# Reading a nanobody interface on a biotin/lipoyl-binding carrier protein

The surface this nanobody covers is made of short strands and loops, where acidic side chains mingle with hydrophobic ones and a few lysines. It belongs to a biotin/lipoyl-binding carrier protein from Micrococcaceae.

Target: MAETIAADMGANVWKILVAPGDKVEEDDVFMILEAMKMEIPVTAEDSGTVLSIDVAEGDVVAPGQALIQFESE

Starting nanobody: EVQLQASGGGLVQPGGSLRLSCAASGIISNFRMISWYRQAPGKQREVVATIHGDGETKYQDSVEGRFTISRDMAKNTVYLQMNSLKPEDTAVYFCNALIYGRYVKGYWGQGTQVTVSS

Backbone model:
């Protein structure tokens, strides 16, 4: 199932930890966002494959903004 | 595989102190970051303190100066020392660890209740 992983809140993209084509498992971390001085991981809820990454490190994102396109098993 | 166990919560009066523990089943010396989160009734879970693998610490503004995150490598444990507790600190506290592996993987502990009340 293809799905969009979106930001839950406004944040800066601090570190991207995956690349397109990567196969991840549940609880693997896609990226770490920074909000209000704190670092917040964005994690995979299911095993699957990263299709594309819609943001770059240093980008400012809004709530609901697409971060990653993901093919869940 | 890492399993986390949070403990040390309880009922305490305003101005009091508690120390929370997050004990890991495996060695945590190879972690990217370990964080304490809290969730009050009806509110979203929020991160309050983080310790990085290199020892750098960061705190939410509302707890800075009152809470201290630290680690004891010999015991595979991360602590949250909470001083000058206020009623607004009442929440279930959870620990989260990001551990290096093939990819960075996140692990959560079970929560421990902290209640600050007269």
């Amino acid at each position: 199932m293809a799905e969009t992983i979106a930001a839950d809140m406004g944040a800066n993209v601090w570190k991207i930890l995956v690349a397109p084509g990567d196969k991840v498992e549940e609880d693997d971390v896609f990226m770490i966002l920074e909000a209000m001085k704190m670092e917040i991981p964005v994690t995979a809820e299911d095993s699957g494959t990263v299709l594309s990454i819609d943001v770059a490190e240093g980008d400012v994102v809004a709530p609901g903004q697409a971060l990653i396109q993901f093919e869940s098993e | 595989e890492v399993q986390l166990q949070a403990s040390g919560g309880g009922l305490v009066q305003p101005g009091g102190s508690l120390r929370l523990s997050c004990a890991a089943s495996g060695i945590i010396s190879n972690f990217r970051m370990i964080s304490w989160y809290r969730q009050a009734p009806g509110k979203q879970r929020e991160v309050v303190a983080t310790i990085h693998g290199d020892g750098e610490t960061k705190y939410q503004d509302s707890v800075e100066g009152r809470f201290t995150i630290s680690r004891d490598m010999a015991k595979n444990t991360v602590y949250l020392q909470m001083n000058s507790l206020k009623p607004e600190d009442t929440a279930v506290y959870f620990c989260n660890a990001l551990i290096y592996g093939r990819y960075v993987k996140g692990y959560w502990g079970q929560g421990t209740q902290v209640t600050v009340s007269s």

All structures and binding effects here are predictions from modelled interfaces, not measurements. Numbering runs sequentially along each chain, without an antibody scheme. Each step makes replacements in the parent, the best design so far.

## 1. Y59S/N96D

Problem: What follows from shrinking a CDR2 tyrosine and making a CDR3 asparagine acidic?

Solution: The model finds binding far less likely. The binder's Y59 only grazes target K37 and M38, and its N96 grazes P41, yet the variant has no reliable pose. These residues may support the nanobody's own structure.

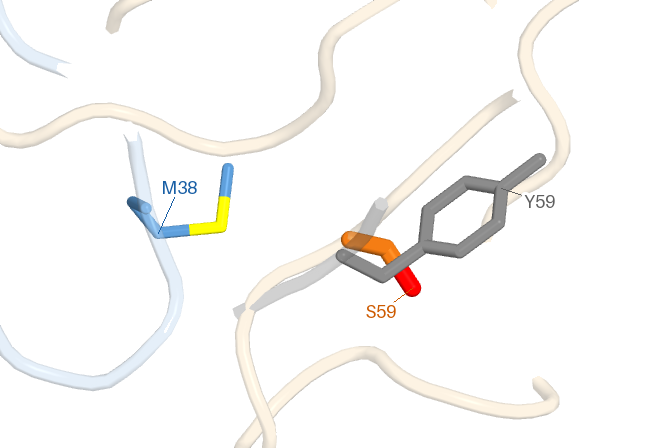
Y59S overlaid on the parent's pose near M38, with the old side chain gray, the new orange and target residues blue. These views use one predicted model apiece and draw its polar contacts as dashes; a bond that most other predictions lack is treated as absent in the text.

## 2. K105R

Problem: Does it matter which positive residue occupies this CDR3 position?

Solution: Arginine is more likely to bind, by the model, and K105R is carried forward. Both residues form salt bridges with target E25 and D28 and rest against D27. A hydrogen bond to the E26 backbone disappears, but arginine's broad charged group may span the two acids better.

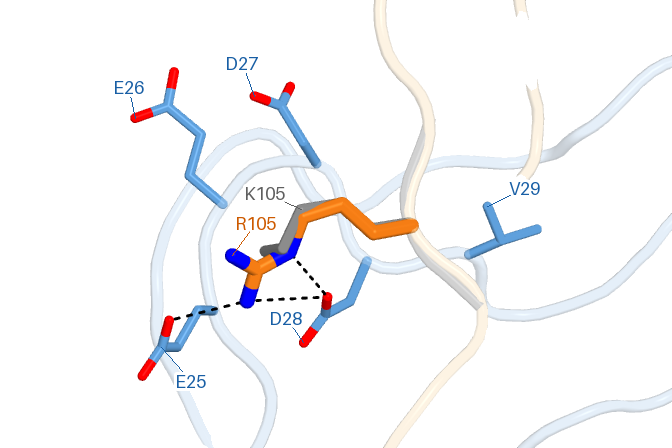
K105R beside target residues E25 to V29.

## 3. L98F/R105K

Problem: What if CDR3 gains a ring and returns to lysine?

Solution: Predicted binding becomes much less likely. No dependable pose remains to replace binder L98's packing on target P41 or R105's salt bridges. This variant is simply the starting design plus L98F, which implicates the ring, perhaps through crowding.

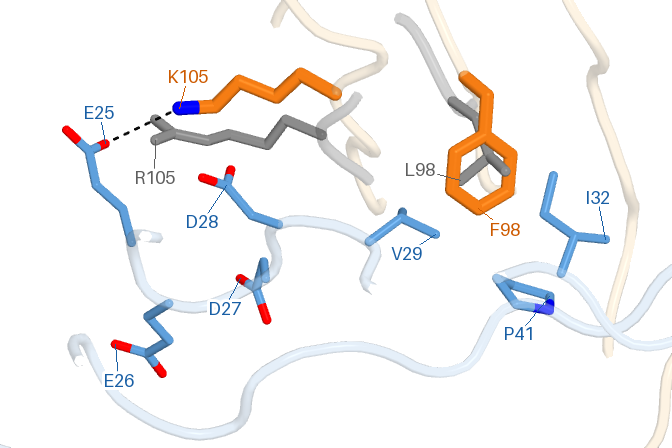
L98F/R105K with target E25 to V29, I32 and P41.

## 4. Y103F

Problem: How does removing a hydroxyl from CDR3 play out?

Solution: It makes binding more likely in the model, and this variant becomes the parent. Phenylalanine keeps tyrosine's contacts with target D22, K23, V24 and D28 and adds V18. A fully nonpolar ring probably settles more easily against the valines.

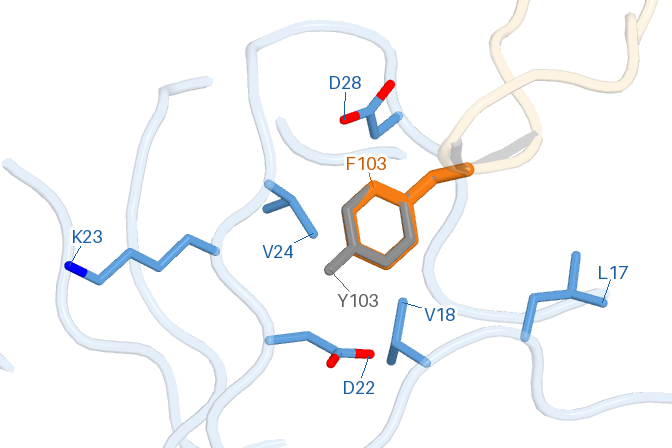
Y103F among target V18, D22, K23, V24 and D28.

## 5. H52F

Problem: What happens when a CDR2 histidine becomes phenylalanine?

Solution: By the model, this design is far less likely to bind. The new ring still lies against target W14, but touches E39 without histidine's hydrogen bond. Binder K58 also gains contact with target M38. Losing the bond may cost something, though these small changes hardly explain so large a drop.

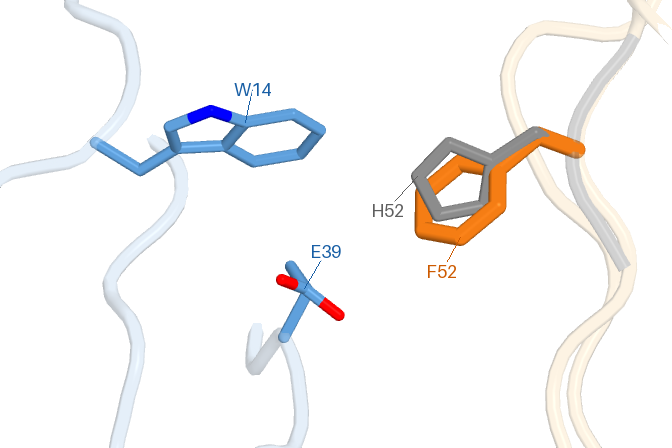
H52F next to target W14 and E39.

## 6. H52F/G106S

Problem: And if that replacement comes with a serine in CDR3?

Solution: The pair is more likely to bind than the parent, by the model, and both replacements stay. F52 again packs against target W14 and E39, and S106 keeps glycine's backbone hydrogen bond to D27. Binder K58 gains M38 packing and a salt bridge to target E34.

Only G106S separates this design from step 5, so the lost histidine bond is no absolute barrier. Serine may steady the loop, but it is never tested alongside H52.

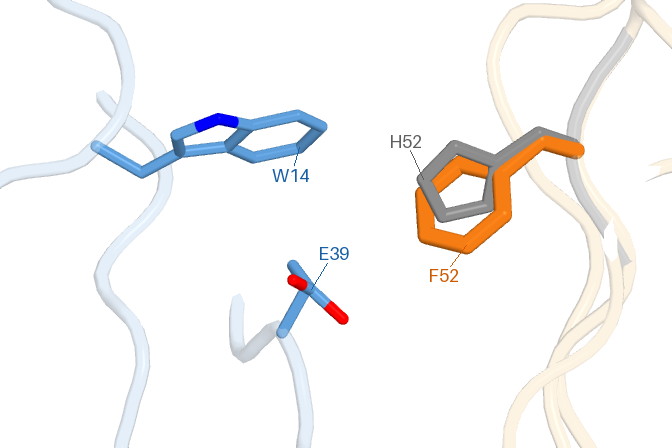
H52F in the double variant, with target W14 and E39.

## 7. F103R/S106E

Problem: How do two new charges in CDR3 fare?

Solution: The modelled chance of binding falls sharply. R103 forms a salt bridge with target D22 and a hydrogen bond to the K23 backbone, but leaves V18 and V24. E106 bonds to target T43, while binder M33 loses target I32. Lost nonpolar packing or an acid near D27 could be responsible.

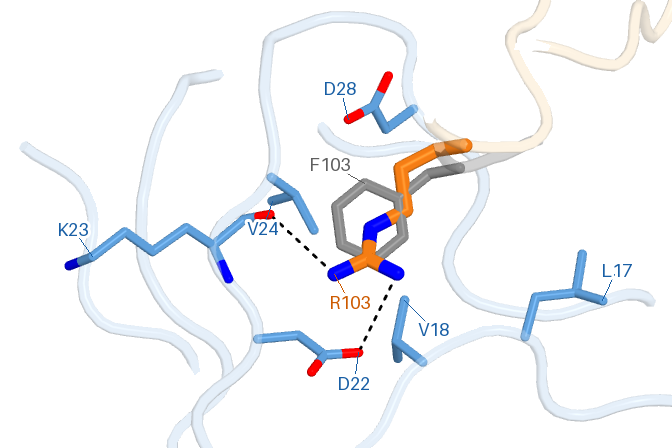
F103R near target V18, D22, K23, V24 and D28.

## 8. T50Y/K58F

Problem: What do two more aromatic rings do in CDR2?

Solution: They leave the nanobody far less likely to bind, by the model, with no trustworthy pose. Binder T50 scarcely touches target M38, whereas K58 pairs with E34 and E39, which phenylalanine cannot do. Lost charge and added bulk are both plausible causes.

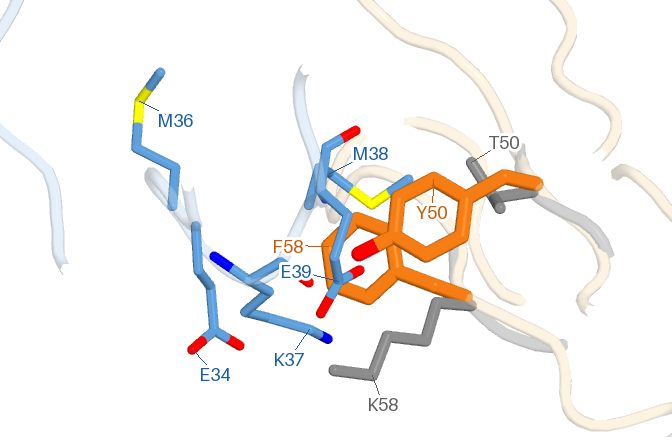
T50Y/K58F overlaid on the parent's pose, near target E34 and M36 to E39.

## 9. K58R/R105T

Problem: Suppose CDR2 gains an arginine while CDR3 gives one up?

Solution: Binding is much less likely in the model, which finds no convincing pose. R58 retains a positive charge, but T105 cannot form the salt bridges to target E25 and D28. That loss is a reasonable suspect, although neither replacement is tested alone.

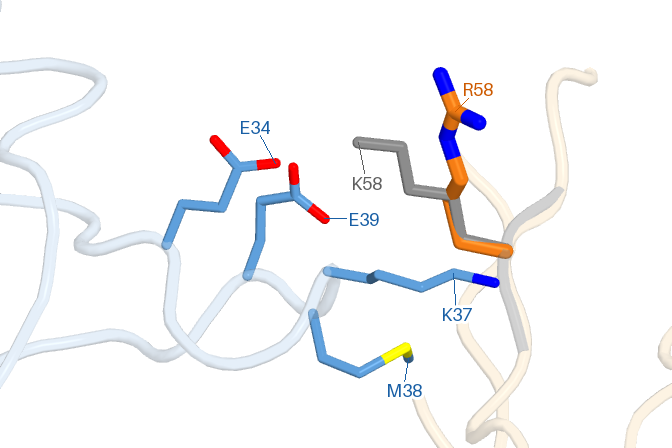
K58R overlaid on the parent's pose, near target E34, K37, M38 and E39.

## 10. S106N

Problem: What comes of a larger polar residue at this CDR3 position?

Solution: The variant is less likely to bind, by the model. N106 keeps the backbone bond to target D27 and now presses against D27 and T43. Binder L98 gains target V29, but F103 loses K23, suggesting that the extra bulk nudges the loop.

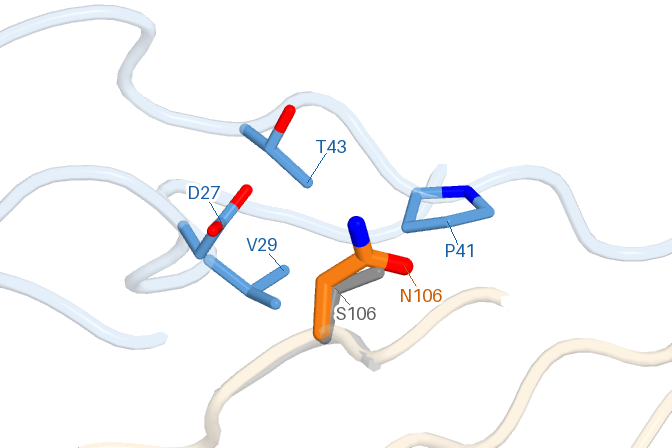
S106N with target D27, V29, P41 and T43.

## 11. R105K/S106R

Problem: What about lysine followed by arginine in CDR3?

Solution: Here the model makes binding far less likely. It cannot place the nanobody reliably, despite two positive residues that might pair with the target's acidic loop. Since K105 fits in the starting design, the bulky R106 is the likelier cause.

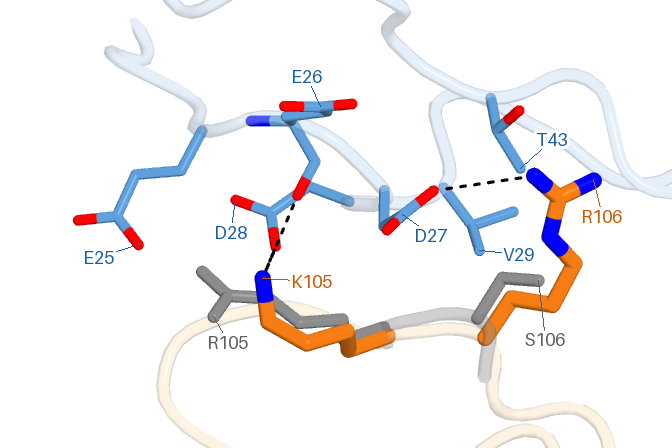
R105K/S106R beside target E25 to V29 and T43.

## 12. F103M

Problem: How does a flexible methionine compare with the CDR3 ring?

Solution: The two are about equally likely to bind, by the model, and the parent stays. M103 retains target V18 and D28 but gives up D22, K23 and V24. Binder L98 gains target V29 and binder R102 pairs with D28, perhaps compensating. Nonpolar reach to V18 may matter more than aromaticity.

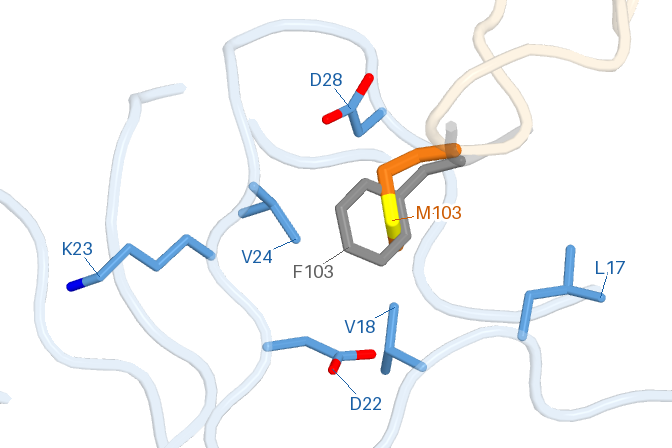
F103M among target V18, D22, K23, V24 and D28.

## 13. K58N/R105N

Problem: What if asparagine replaces a positive residue in both CDR2 and CDR3?

Solution: The predicted likelihood of binding drops steeply, and no credible pose emerges. Neutral amides cannot reproduce the salt bridges to target E34/E39 or E25/D28. Charge pairing probably matters, though this step cannot separate the two sites.

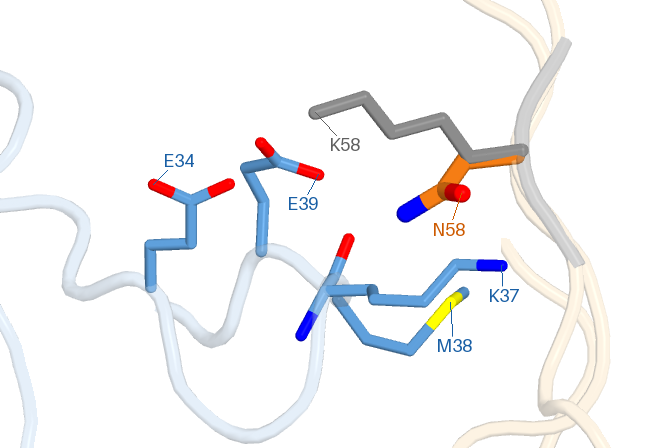
K58N overlaid on the parent's pose, near target E34, K37, M38 and E39.

## 14. Y59P/F103I

Problem: How do proline in CDR2 and isoleucine in CDR3 behave together?

Solution: This combination is far less likely to bind, according to the model. I103 touches only target D28, and P59 just brushes M38. Binder K58 loses target M38, and binder E64 loses its salt bridge to K37. Isoleucine may be too short, or proline may distort CDR2.

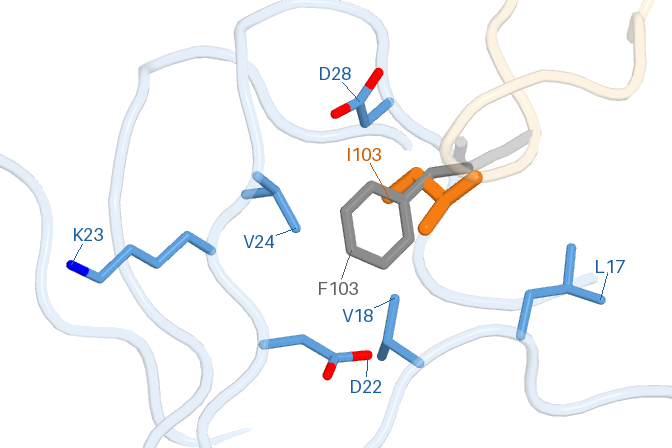
F103I near target V18, D22, V24 and D28.

## 15. S106L

Problem: What does leucine do in place of the CDR3 serine?

Solution: It lowers the modelled likelihood of binding. The backbone bond to target D27 survives and L106 reaches T43. Binder L98 gains target V29 while M33 loses I32. As with asparagine, a larger side chain seems to shift neighbouring packing.

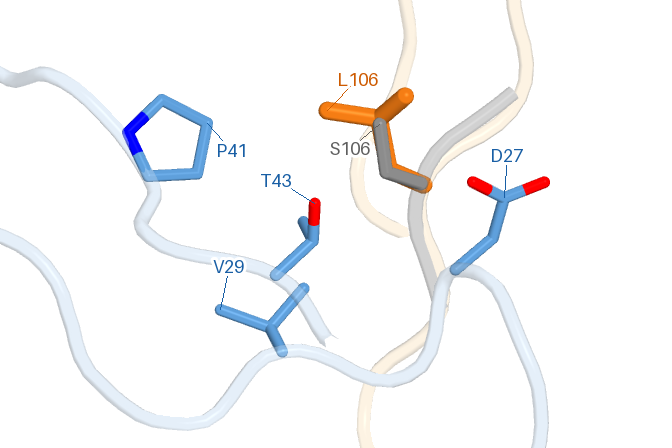
S106L with target D27, V29, P41 and T43.

## 16. S106D

Problem: And aspartate at the same position?

Solution: By the model, binding becomes far less likely. D106 keeps the backbone bond and adds a hydrogen bond to target T43, while binder F103 loses K23. Aspartate is close to asparagine in size yet fares worse, which suggests repulsion from the acidic loop around D27.

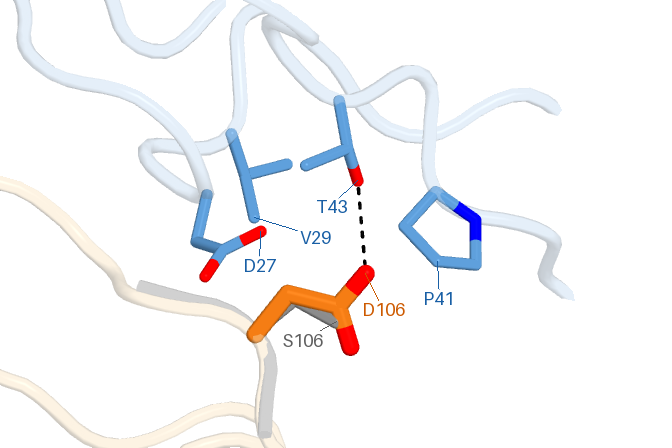
S106D with target D27, V29, P41 and T43.

## 17. R102D

Problem: What is the effect of reversing a charge in CDR3?

Solution: The predicted likelihood of binding is essentially unchanged, and the parent stays. Binder R102's hydrogen bond to the target K23 backbone disappears, and D102 makes no lasting contact. This position probably contributes little.

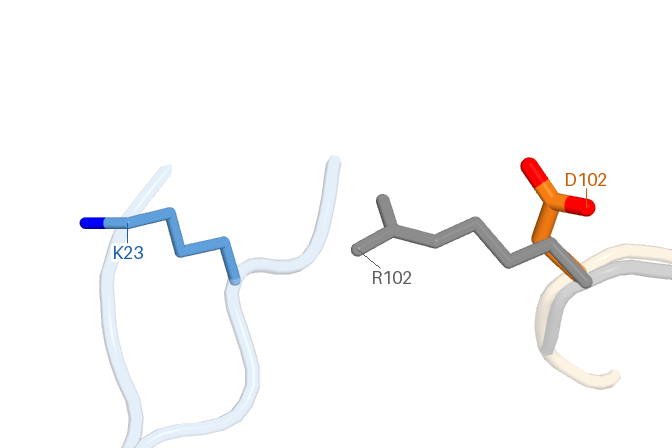
R102D near target K23.

## What this target wants

The best design comes from step 6 and carries H52F/Y103F/K105R/G106S. By the model, it is far more likely to bind than the start, and its interface is confidently predicted.

Final nanobody: EVQLQASGGGLVQPGGSLRLSCAASGIISNFRMISWYRQAPGKQREVVATIFGDGETKYQDSVEGRFTISRDMAKNTVYLQMNSLKPEDTAVYFCNALIYGRFVRSYWGQGTQVTVSS

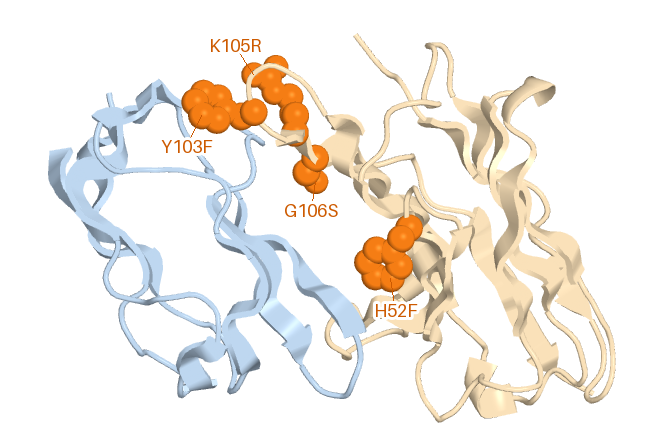
The final complex, with the target pale blue, the binder pale orange and side chains that differ from the start as orange spheres.

The predictions favor positive side chains at two acidic sites: binder R105 against target E25/D28, and K58 against E34/E39, although 58 is only ever changed in pairs. Binder D61 and E64, never varied, meet target K37.

They also favor nonpolar packing: phenylalanine or methionine at binder 103 reaching target V18, and leucine at 98 over I32 and P41. F52 suits target W14 only when accompanied by S106. The backbones of binder V104 and S106 bond to target V29 and D27.

The modelled results argue against a ring at 98, removing the positive charges at 58 and 105, and anything larger than serine at 106, especially an acid. An added contact is not enough: every variant that reaches target T43 is predicted to be less likely to bind.